# Nanobody variants against a Sphingobacterium DUF2185 protein

The target was a DUF2185 domain-containing protein from Sphingobacterium.

Target sequence: MELINYFSDANEAVLTTSFVLNKTDQITRVYHHLEDGMWEFISDRAVEESDYKVISMEEILNTDEELLSLSDMERGFFAYRKEPNGTFEIKPSIL

Starting nanobody, numbered sequentially along the chain: QVQLQESGGGLVQPGGSLRLSCAASGFLFRIIRYSWVRQAPGEGREWVSSIHKALGFKMYDDSVKGRFTIARDNVKNTLYLLMDSLKSDDTAVYYCTTRVPSDEPGLYEYVWGQGTQVTVSS

Structure prediction before any mutation:
């Protein structure tokens, strides 16, 4: 499956957490931030600033192919799923 | 509450330099990232640069890369934008902004300063 066909730049820097990367947590929230277009892939866990990591879009997409369904999500929205293998529900991220 | 206040704008000639400042005050604990955004007359807001508070990771719009530098003084809680080689199309009101978690889980609110005018003209 060609990841570049779903997202504009596979080498794009994205945010995640050490808990997602070490597979302690599953991804349940994905943000496409309004102000700078940064993508953020995180779990429900409350984390500290030092827990954040920057990796490539390609690396995070290889962790879960269900993430490819989010390629059309506009800035200012986030996706949430209650279960790690569940379907994402997309909502505005700003009140 | 978080408050942001910009300063340092002014009138400069093409090729000139300016340093913008953004003083952050209030309860800053939940802030992860700060951004500079600009708005020219009759235009929408345009992202310029961001810095991650803890990681120090910096991002720039392609139009300013190599000319602008974002920086932050952690002790003073002050964000900077060092602007070199200014062009007429850099003329805009410059805002600093950050997002803070809202009371509703998963949602954010943006805090904006009032802006500082940068004018590049001969």
């Amino acid at each position: 499956m060609e990841l570049i066909n779903y997202f504009s730049d596979a080498n794009e820097a994205v945010l995640t957490t050490s808990f997602v990367l070490n597979k302690t947590d599953q991804i349940t929230r994905v943000y496409h931030h309004l102000e700078d277009g940064m993508w953020e892939f995180i779990s429900d866990r409350a984390v500290e600033e030092s827990d954040y990591k920057v990796i490539s879009m390609e690396e995070i997409l290889n962790t879960d192919e269900e993430l490819l369904s989010l390629s059309d999500m506009e800035r200012g929205f986030f996706a949430y799923r209650k279960e790690p293998n569940g379907t994402f529900e997309i909502k505005p991220s700003i009140l | 509450q978080v408050q942001l206040q910009e300063s340092g704008g002014g009138l400069v000639q093409p090729g000139g330099s300016l340093r913008l400042s953004c003083a952050a005050s209030g309860f800053l604990f939940r802030i992860i990232r700060y951004s500079w955004v600009r708005q020219a007359p009759g235009e929408g807001r345009e992202w310029v640069s961001s810095i991650h508070k803890a990681l120090g990771f910096k991002m720039y719009d392609d139009s300013v890369k190599g000319r602008f530098t974002i920086a932050r003084d952690n002790v003073k809680n002050t964000l900077y934008l060092l602007m070199d080689s200014l062009k007429s199309d850099d003329t805009a009101v410059y805002y600093c902004t950050t997002r803070v978690p809202s009371d509703e889980p998963g949602l954010y609110e943006y805090v904006w300063g009032q802006g500082t005018q940068v004018t590049v003209s001969s």

All structures and binding effects described here were computed, and none was measured.

## The target's Glu35 loop and Phe78 patch

Tyr110→His replaced a CDR3 residue that hydrogen-bonded to target Glu35 and rested against both Glu35 and Ile94. The replacement was predicted to weaken affinity, so the starting design remained the baseline. No reliable bound arrangement emerged for the variant. Histidine is shorter and lacks the hydroxyl, so it may have been unable to reach the carboxylate while covering the isoleucine.

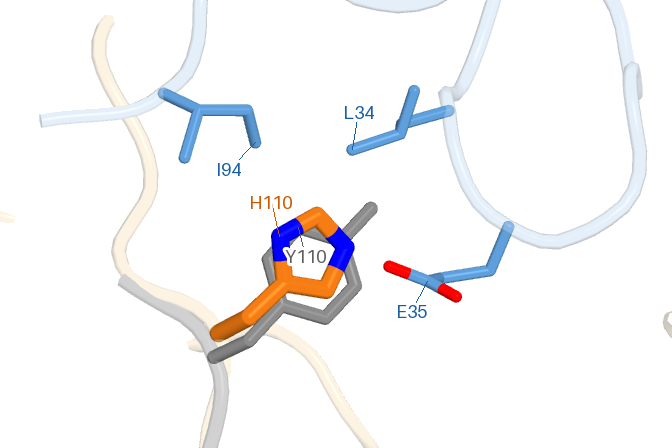
Tyr110→His near target Leu34, Glu35 and Ile94, with the old side chain gray, the new one orange and target residues blue. Dashes in these pictures mark polar contacts in a single prediction; the text goes by what most predictions agree on, which may be fewer bonds.

Ser35→Asn changed a CDR1 residue that only grazed target Glu35 and Asp36. Given this replacement, the variant was expected to fall short of the baseline in binding. It could not be placed on the target with confidence, leaving the cause uncertain, although room for the larger amide may have been lacking.

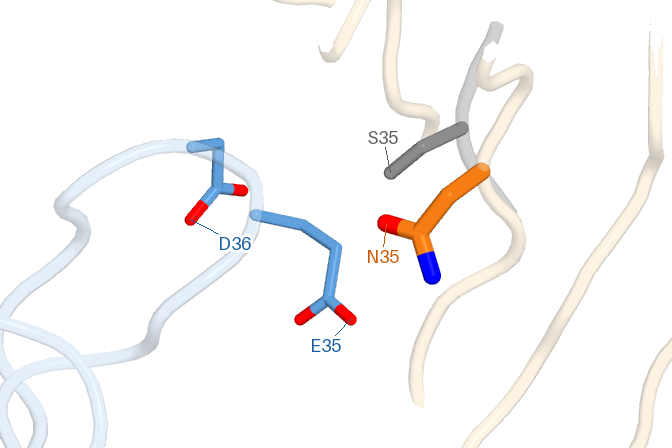
Ser35→Asn near target Glu35 and Asp36.

Gly106→Tyr added a side chain where CDR3 had made only a backbone hydrogen bond to target Tyr31. Predicted affinity was higher, and the variant became the baseline. The tyrosine kept that bond and lay against target Arg29, Phe78 and Tyr80, while binder Glu104 gained contact with target Leu95. The ring probably helped by covering an aromatic patch that glycine had left open.

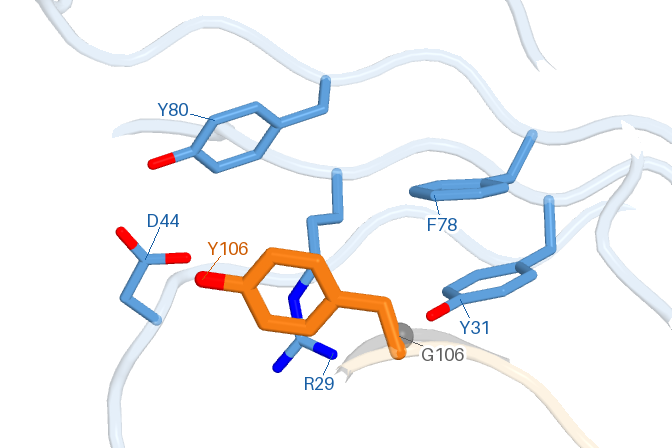
Gly106→Tyr with target Arg29, Tyr31, Phe78 and Tyr80.

## The strand residues Met38, His33 and Tyr52 of the target

Phe57→Asn removed a CDR2 ring that sat on target Ala13, Met38 and Val54. This variant was predicted to lose affinity and was set aside. Its binding geometry could not be established, but a small polar amide was probably a poor match for these nonpolar side chains.

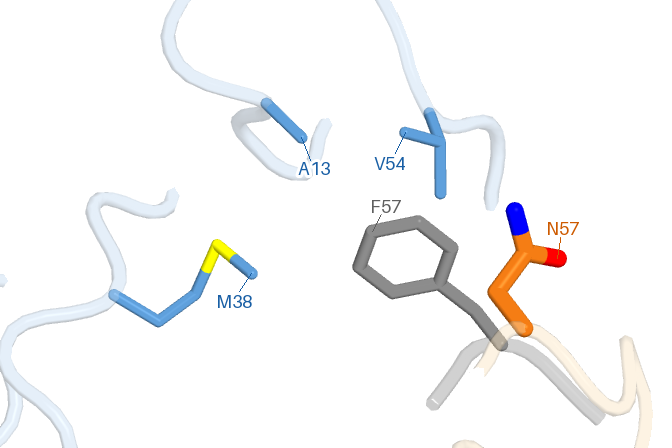
Phe57→Asn beside target Ala13, Met38 and Val54.

Arg99→Asn replaced a CDR3 arginine that lay against target His33 and Glu35, hydrogen-bonding to the first and forming a salt bridge with the second. The change weakened computed affinity and was not kept. Asparagine scarcely reached target His33. Binder Arg33 picked up a hydrogen bond to that histidine, and binder Ser50 settled against target Asp36, but these apparently did not make up for the arginine's reach and positive charge.

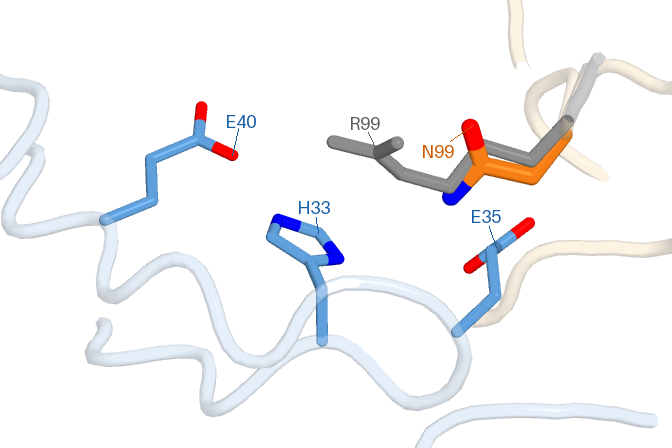
Arg99→Asn with target His33, Glu35 and Glu40.

Ile32→Gln altered a CDR1 residue that leaned on target Tyr52. With glutamine there, the variant was expected to surpass the baseline in binding, and it was carried forward. The amide hydrogen-bonded to target Tyr52. Binder Leu55 also gained contact with target Lys53, and binder Tyr110 bonded to the backbone of target Glu35, while binder Lys53 stopped packing against target Glu49. A polar partner may have suited the target tyrosine, although the surrounding adjustments could also have contributed.

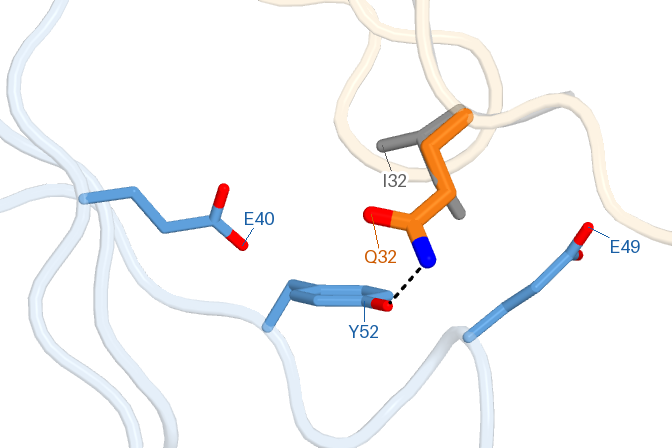
Ile32→Gln near target Glu40, Glu49 and Tyr52.

Leu55→Ala shortened a CDR2 side chain that touched target Tyr52 and Lys53. Modelled affinity was lower than the baseline's, so leucine stayed. Alanine made no lasting contact, and binder Tyr110 lost both its contact with target Leu34 and its bond to the Glu35 backbone. New contacts elsewhere, including a salt bridge from binder Arg99 to target Glu40, did not compensate. A lone methyl group was probably too short to reach the target.

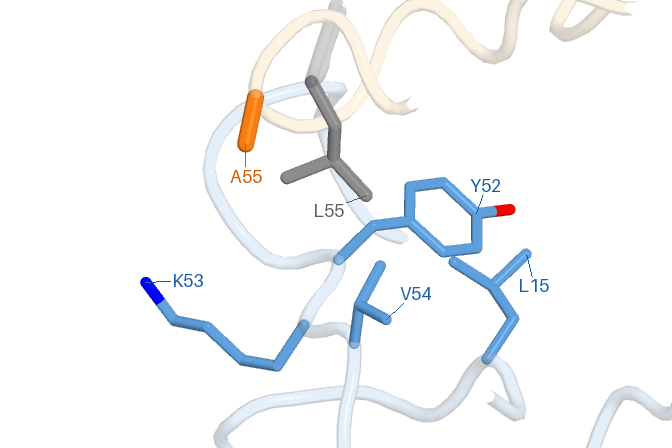
Leu55→Ala with target Leu15, Tyr52, Lys53 and Val54.

## The target's C-terminal loop and Val54 surface

Tyr108→Val replaced a CDR3 residue whose ring lay on target Tyr31 and whose backbone hydrogen-bonded to the backbone of target Ser93 and Leu95. The variant was predicted to lose a great deal of affinity and was dropped. Valine touched Ser93 and kept that bond, but the Tyr31 contact and Leu95 bond disappeared. Binder Leu55 and Tyr110 also lost contacts. The ring probably both covered target surface and held CDR3 in position for backbone pairing.

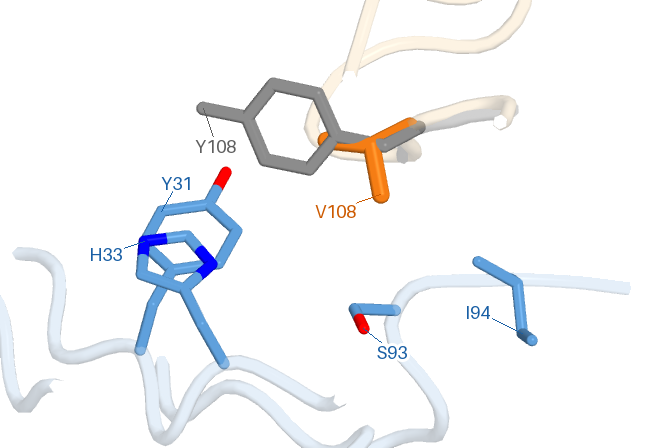
Tyr108→Val with target Tyr31, His33, Ser93 and Ile94.

Leu55→Ile moved the branch point of the binder side chain resting on target Tyr52 and Lys53. It left predicted affinity about as it was, and the baseline stood. Isoleucine retained only the Tyr52 contact, and binder Tyr110 lost its bond to the backbone of target Glu35. This suggested that neither lost interaction was essential.

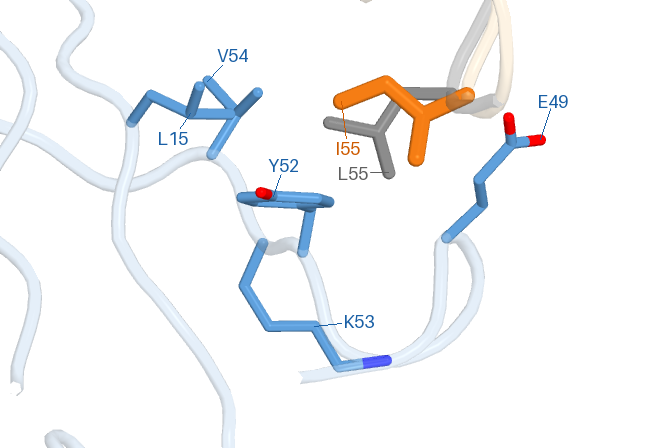
Leu55→Ile among target Leu15, Glu49, Tyr52, Lys53 and Val54.

Leu55→Thr put a smaller, partly polar residue at the same contact with target Tyr52 and Lys53. Given threonine, the variant was expected to bind better than the baseline and took its place. Thr55 touched target Tyr52 and Val54, and neighbouring binder Ala54 also reached Tyr52. Binder Arg33 gained packing against target Asp36 but lost its salt bridge to Glu35, and binder Tyr110 again lost its bond to the target backbone. A compact branched side chain may have let CDR2 sit closer while still touching the target.

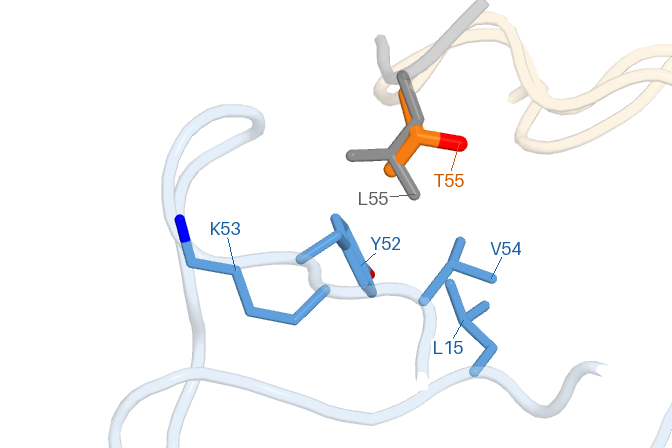
Leu55→Thr with target Leu15, Tyr52, Lys53 and Val54.

Phe57→Lys introduced a charge where the binder's ring covered target Ala13, Met38 and Val54. Computed affinity was far lower, and phenylalanine was retained. Lysine touched only Val54, while binder Arg33 and Tyr110 lost packing against target Asp36 and Leu34, respectively. Together with the asparagine variant, this pointed to a patch that needed a broad hydrophobic partner.

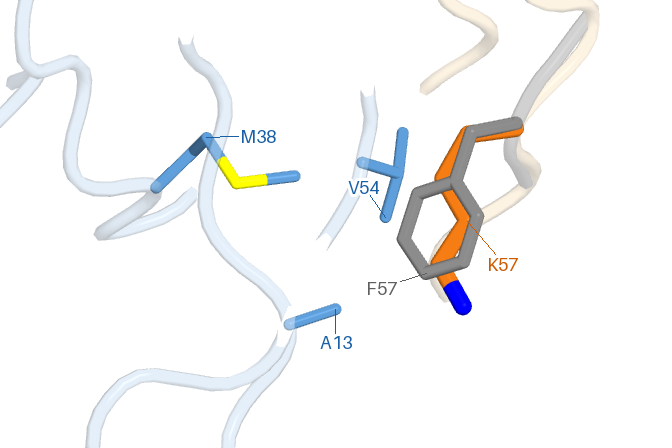
Phe57→Lys beside target Ala13, Met38 and Val54.

## The target's Phe78 patch and Asp36

Tyr106→Phe removed the hydroxyl from the CDR3 residue that covered target Arg29, Phe78 and Tyr80 and bonded through its backbone to target Tyr31. The variant was predicted to keep roughly the baseline's affinity, so tyrosine stayed. Phenylalanine preserved all those contacts, although binder Ala54 lost touch with target Tyr52. The benefit at this position therefore seemed to come from the ring, with little owed to the hydroxyl.

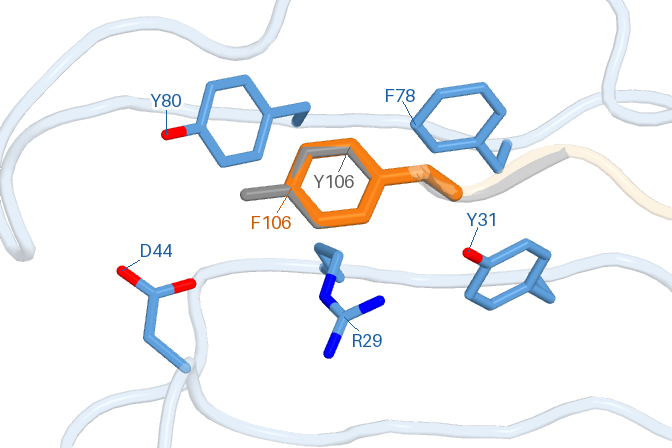
Tyr106→Phe with target Arg29, Tyr31, Phe78 and Tyr80.

Arg33→Lys changed a CDR1 residue that touched target Asp36 and Met38 and formed a salt bridge with Asp36. The replacement improved predicted affinity and entered the baseline. Lysine kept the salt bridge and now lay against target Glu35, while binder Tyr108 gained contact with target His33. Some interactions lapsed, including the hydrogen bond from binder Gln32 to target Tyr52. The slimmer cation may have fitted the acidic loop better, but this mixed exchange of contacts did not clearly explain the gain.

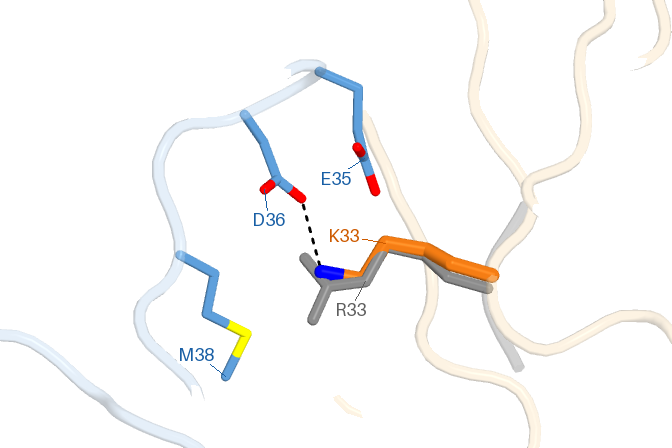
Arg33→Lys near target Glu35, Asp36 and Met38.

Ser50→His enlarged a CDR2 residue that hydrogen-bonded to target Asp36. With this replacement, binding was expected to fall far short of the baseline, and serine was kept. Histidine maintained the bond and added packing against Asp36. However, binder Met59 lost contact with target Asp36 and Met38, as did binder Tyr110 with target Leu34. The ring probably crowded a tight site and displaced its neighbours.

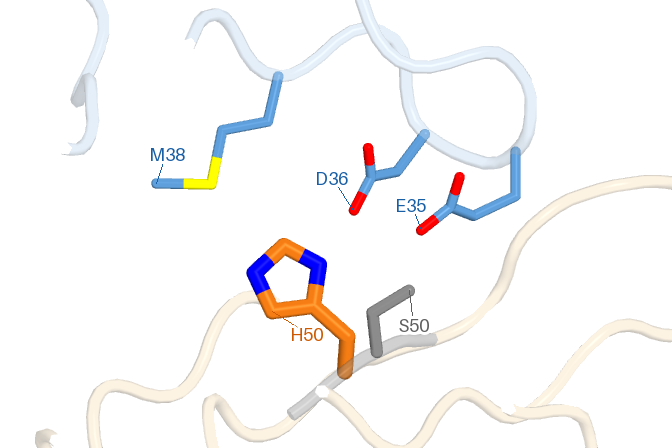
Ser50→His near target Glu35, Asp36 and Met38.

## CDR2 against target Leu15, Glu49 and Tyr52

Thr55→Met lengthened the binder side chain touching target Tyr52 and Val54. Predicted affinity was far lower, so threonine remained. Methionine kept both contacts and reached target Leu15, but binder Lys33, Ala54 and Phe57 lost packing against target Glu35, Tyr52 and Met38, respectively. The long chain may have propped the loop away from the surface. Across the series, this position seemed to need more reach than alanine offered while benefiting from less bulk than leucine, isoleucine or methionine.

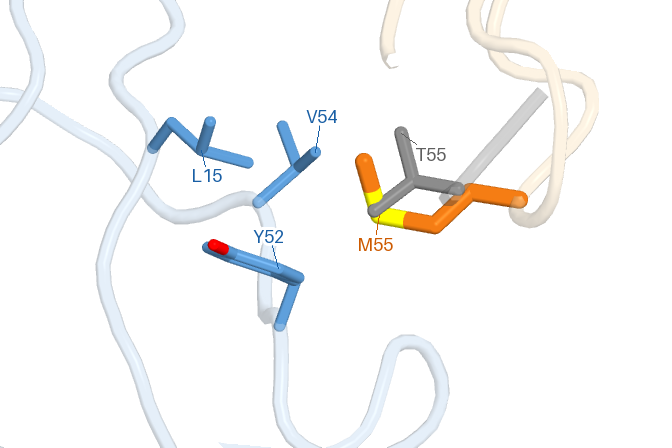
Thr55→Met with target Leu15, Tyr52 and Val54.

His52→Leu replaced a binder ring that rested on target Leu15 and Tyr52. The variant was predicted to suffer a large loss of affinity and was not adopted. Leucine left both partners for target Met38, which binder Phe57 no longer touched, and binder Met59 lost contact with target Asp36. Polar bonds gained by binder Gln32 and Arg99 did not offset this. The flat imidazole probably fitted a space that branched leucine could not fill in the same way.

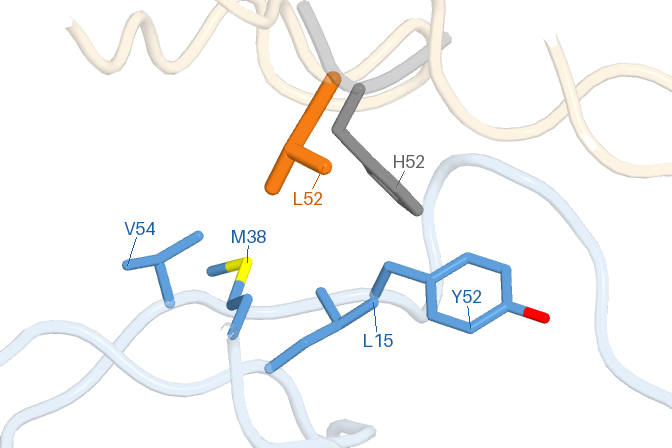
His52→Leu among target Leu15, Met38, Tyr52 and Val54.

Ala54→Lys placed a long cation where the binder's methyl group touched target Glu49 and Tyr52. It sharply weakened modelled affinity, leaving the baseline unchanged. Lysine still touched Glu49 but formed no salt bridge and lost the Tyr52 contact, while binder Glu109 gained contact with target Leu95. The nearby acid apparently did not repay the cost of fitting a large charged group into a close contact.

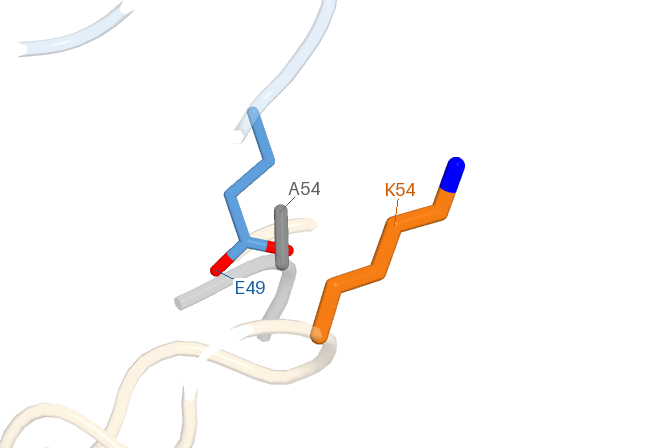
Ala54→Lys beside target Glu49, with the previous binder superimposed on the new pose.

## The interface as a whole

The best design carried Ile32→Gln + Arg33→Lys + Leu55→Thr + Gly106→Tyr. It was predicted to bind far better than the starting nanobody, and its interface was modelled with confidence.

Final sequence: QVQLQESGGGLVQPGGSLRLSCAASGFLFRIQKYSWVRQAPGEGREWVSSIHKATGFKMYDDSVKGRFTIARDNVKNTLYLLMDSLKSDDTAVYYCTTRVPSDEPYLYEYVWGQGTQVTVSS

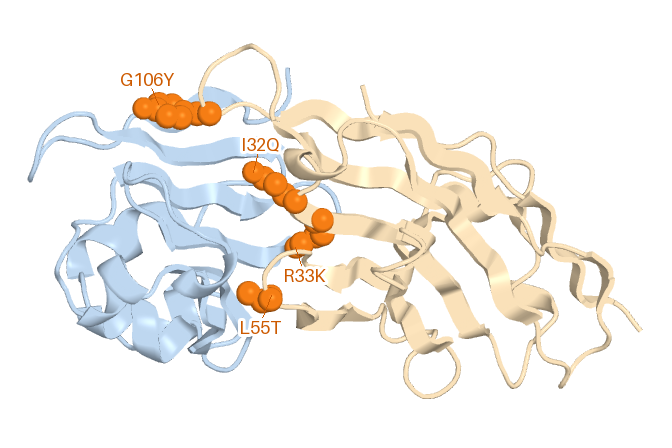
The final complex, with the target pale blue, the binder pale orange and side chains that differ from the start as orange spheres.

Around the target's acidic Glu35 and Asp36 loop, the predictions favored positive charge from binder Lys33 and Arg99, hydrogen bonds from Tyr110 and Ser50, and a small serine at position 35. Binder Trp47 and Met59 also lined this loop but were never varied.

On the target's strands, they favored aromatic binder residues: Phe57 over target Ala13, Met38 and Val54, tyrosine or phenylalanine at 106 over target Arg29, Phe78 and Tyr80, and Tyr108 on target Tyr31, with its backbone paired to the target's C-terminal loop. Near target Tyr52, the preferred binder residues were flat His52, small Ala54 and compact Thr55. Glutamine was favored over isoleucine at binder position 32, although its hydrogen bond was absent from the final model.

The predictions argued against enlarging binder positions 35, 50 and 54, shortening Arg99, Tyr108 or Tyr110, putting a polar or charged group at 57, and using leucine at 52 or either alanine or methionine at 55. Added bulk was favored where it covered open target surface, and disfavored where its new contacts came at the expense of neighbouring ones.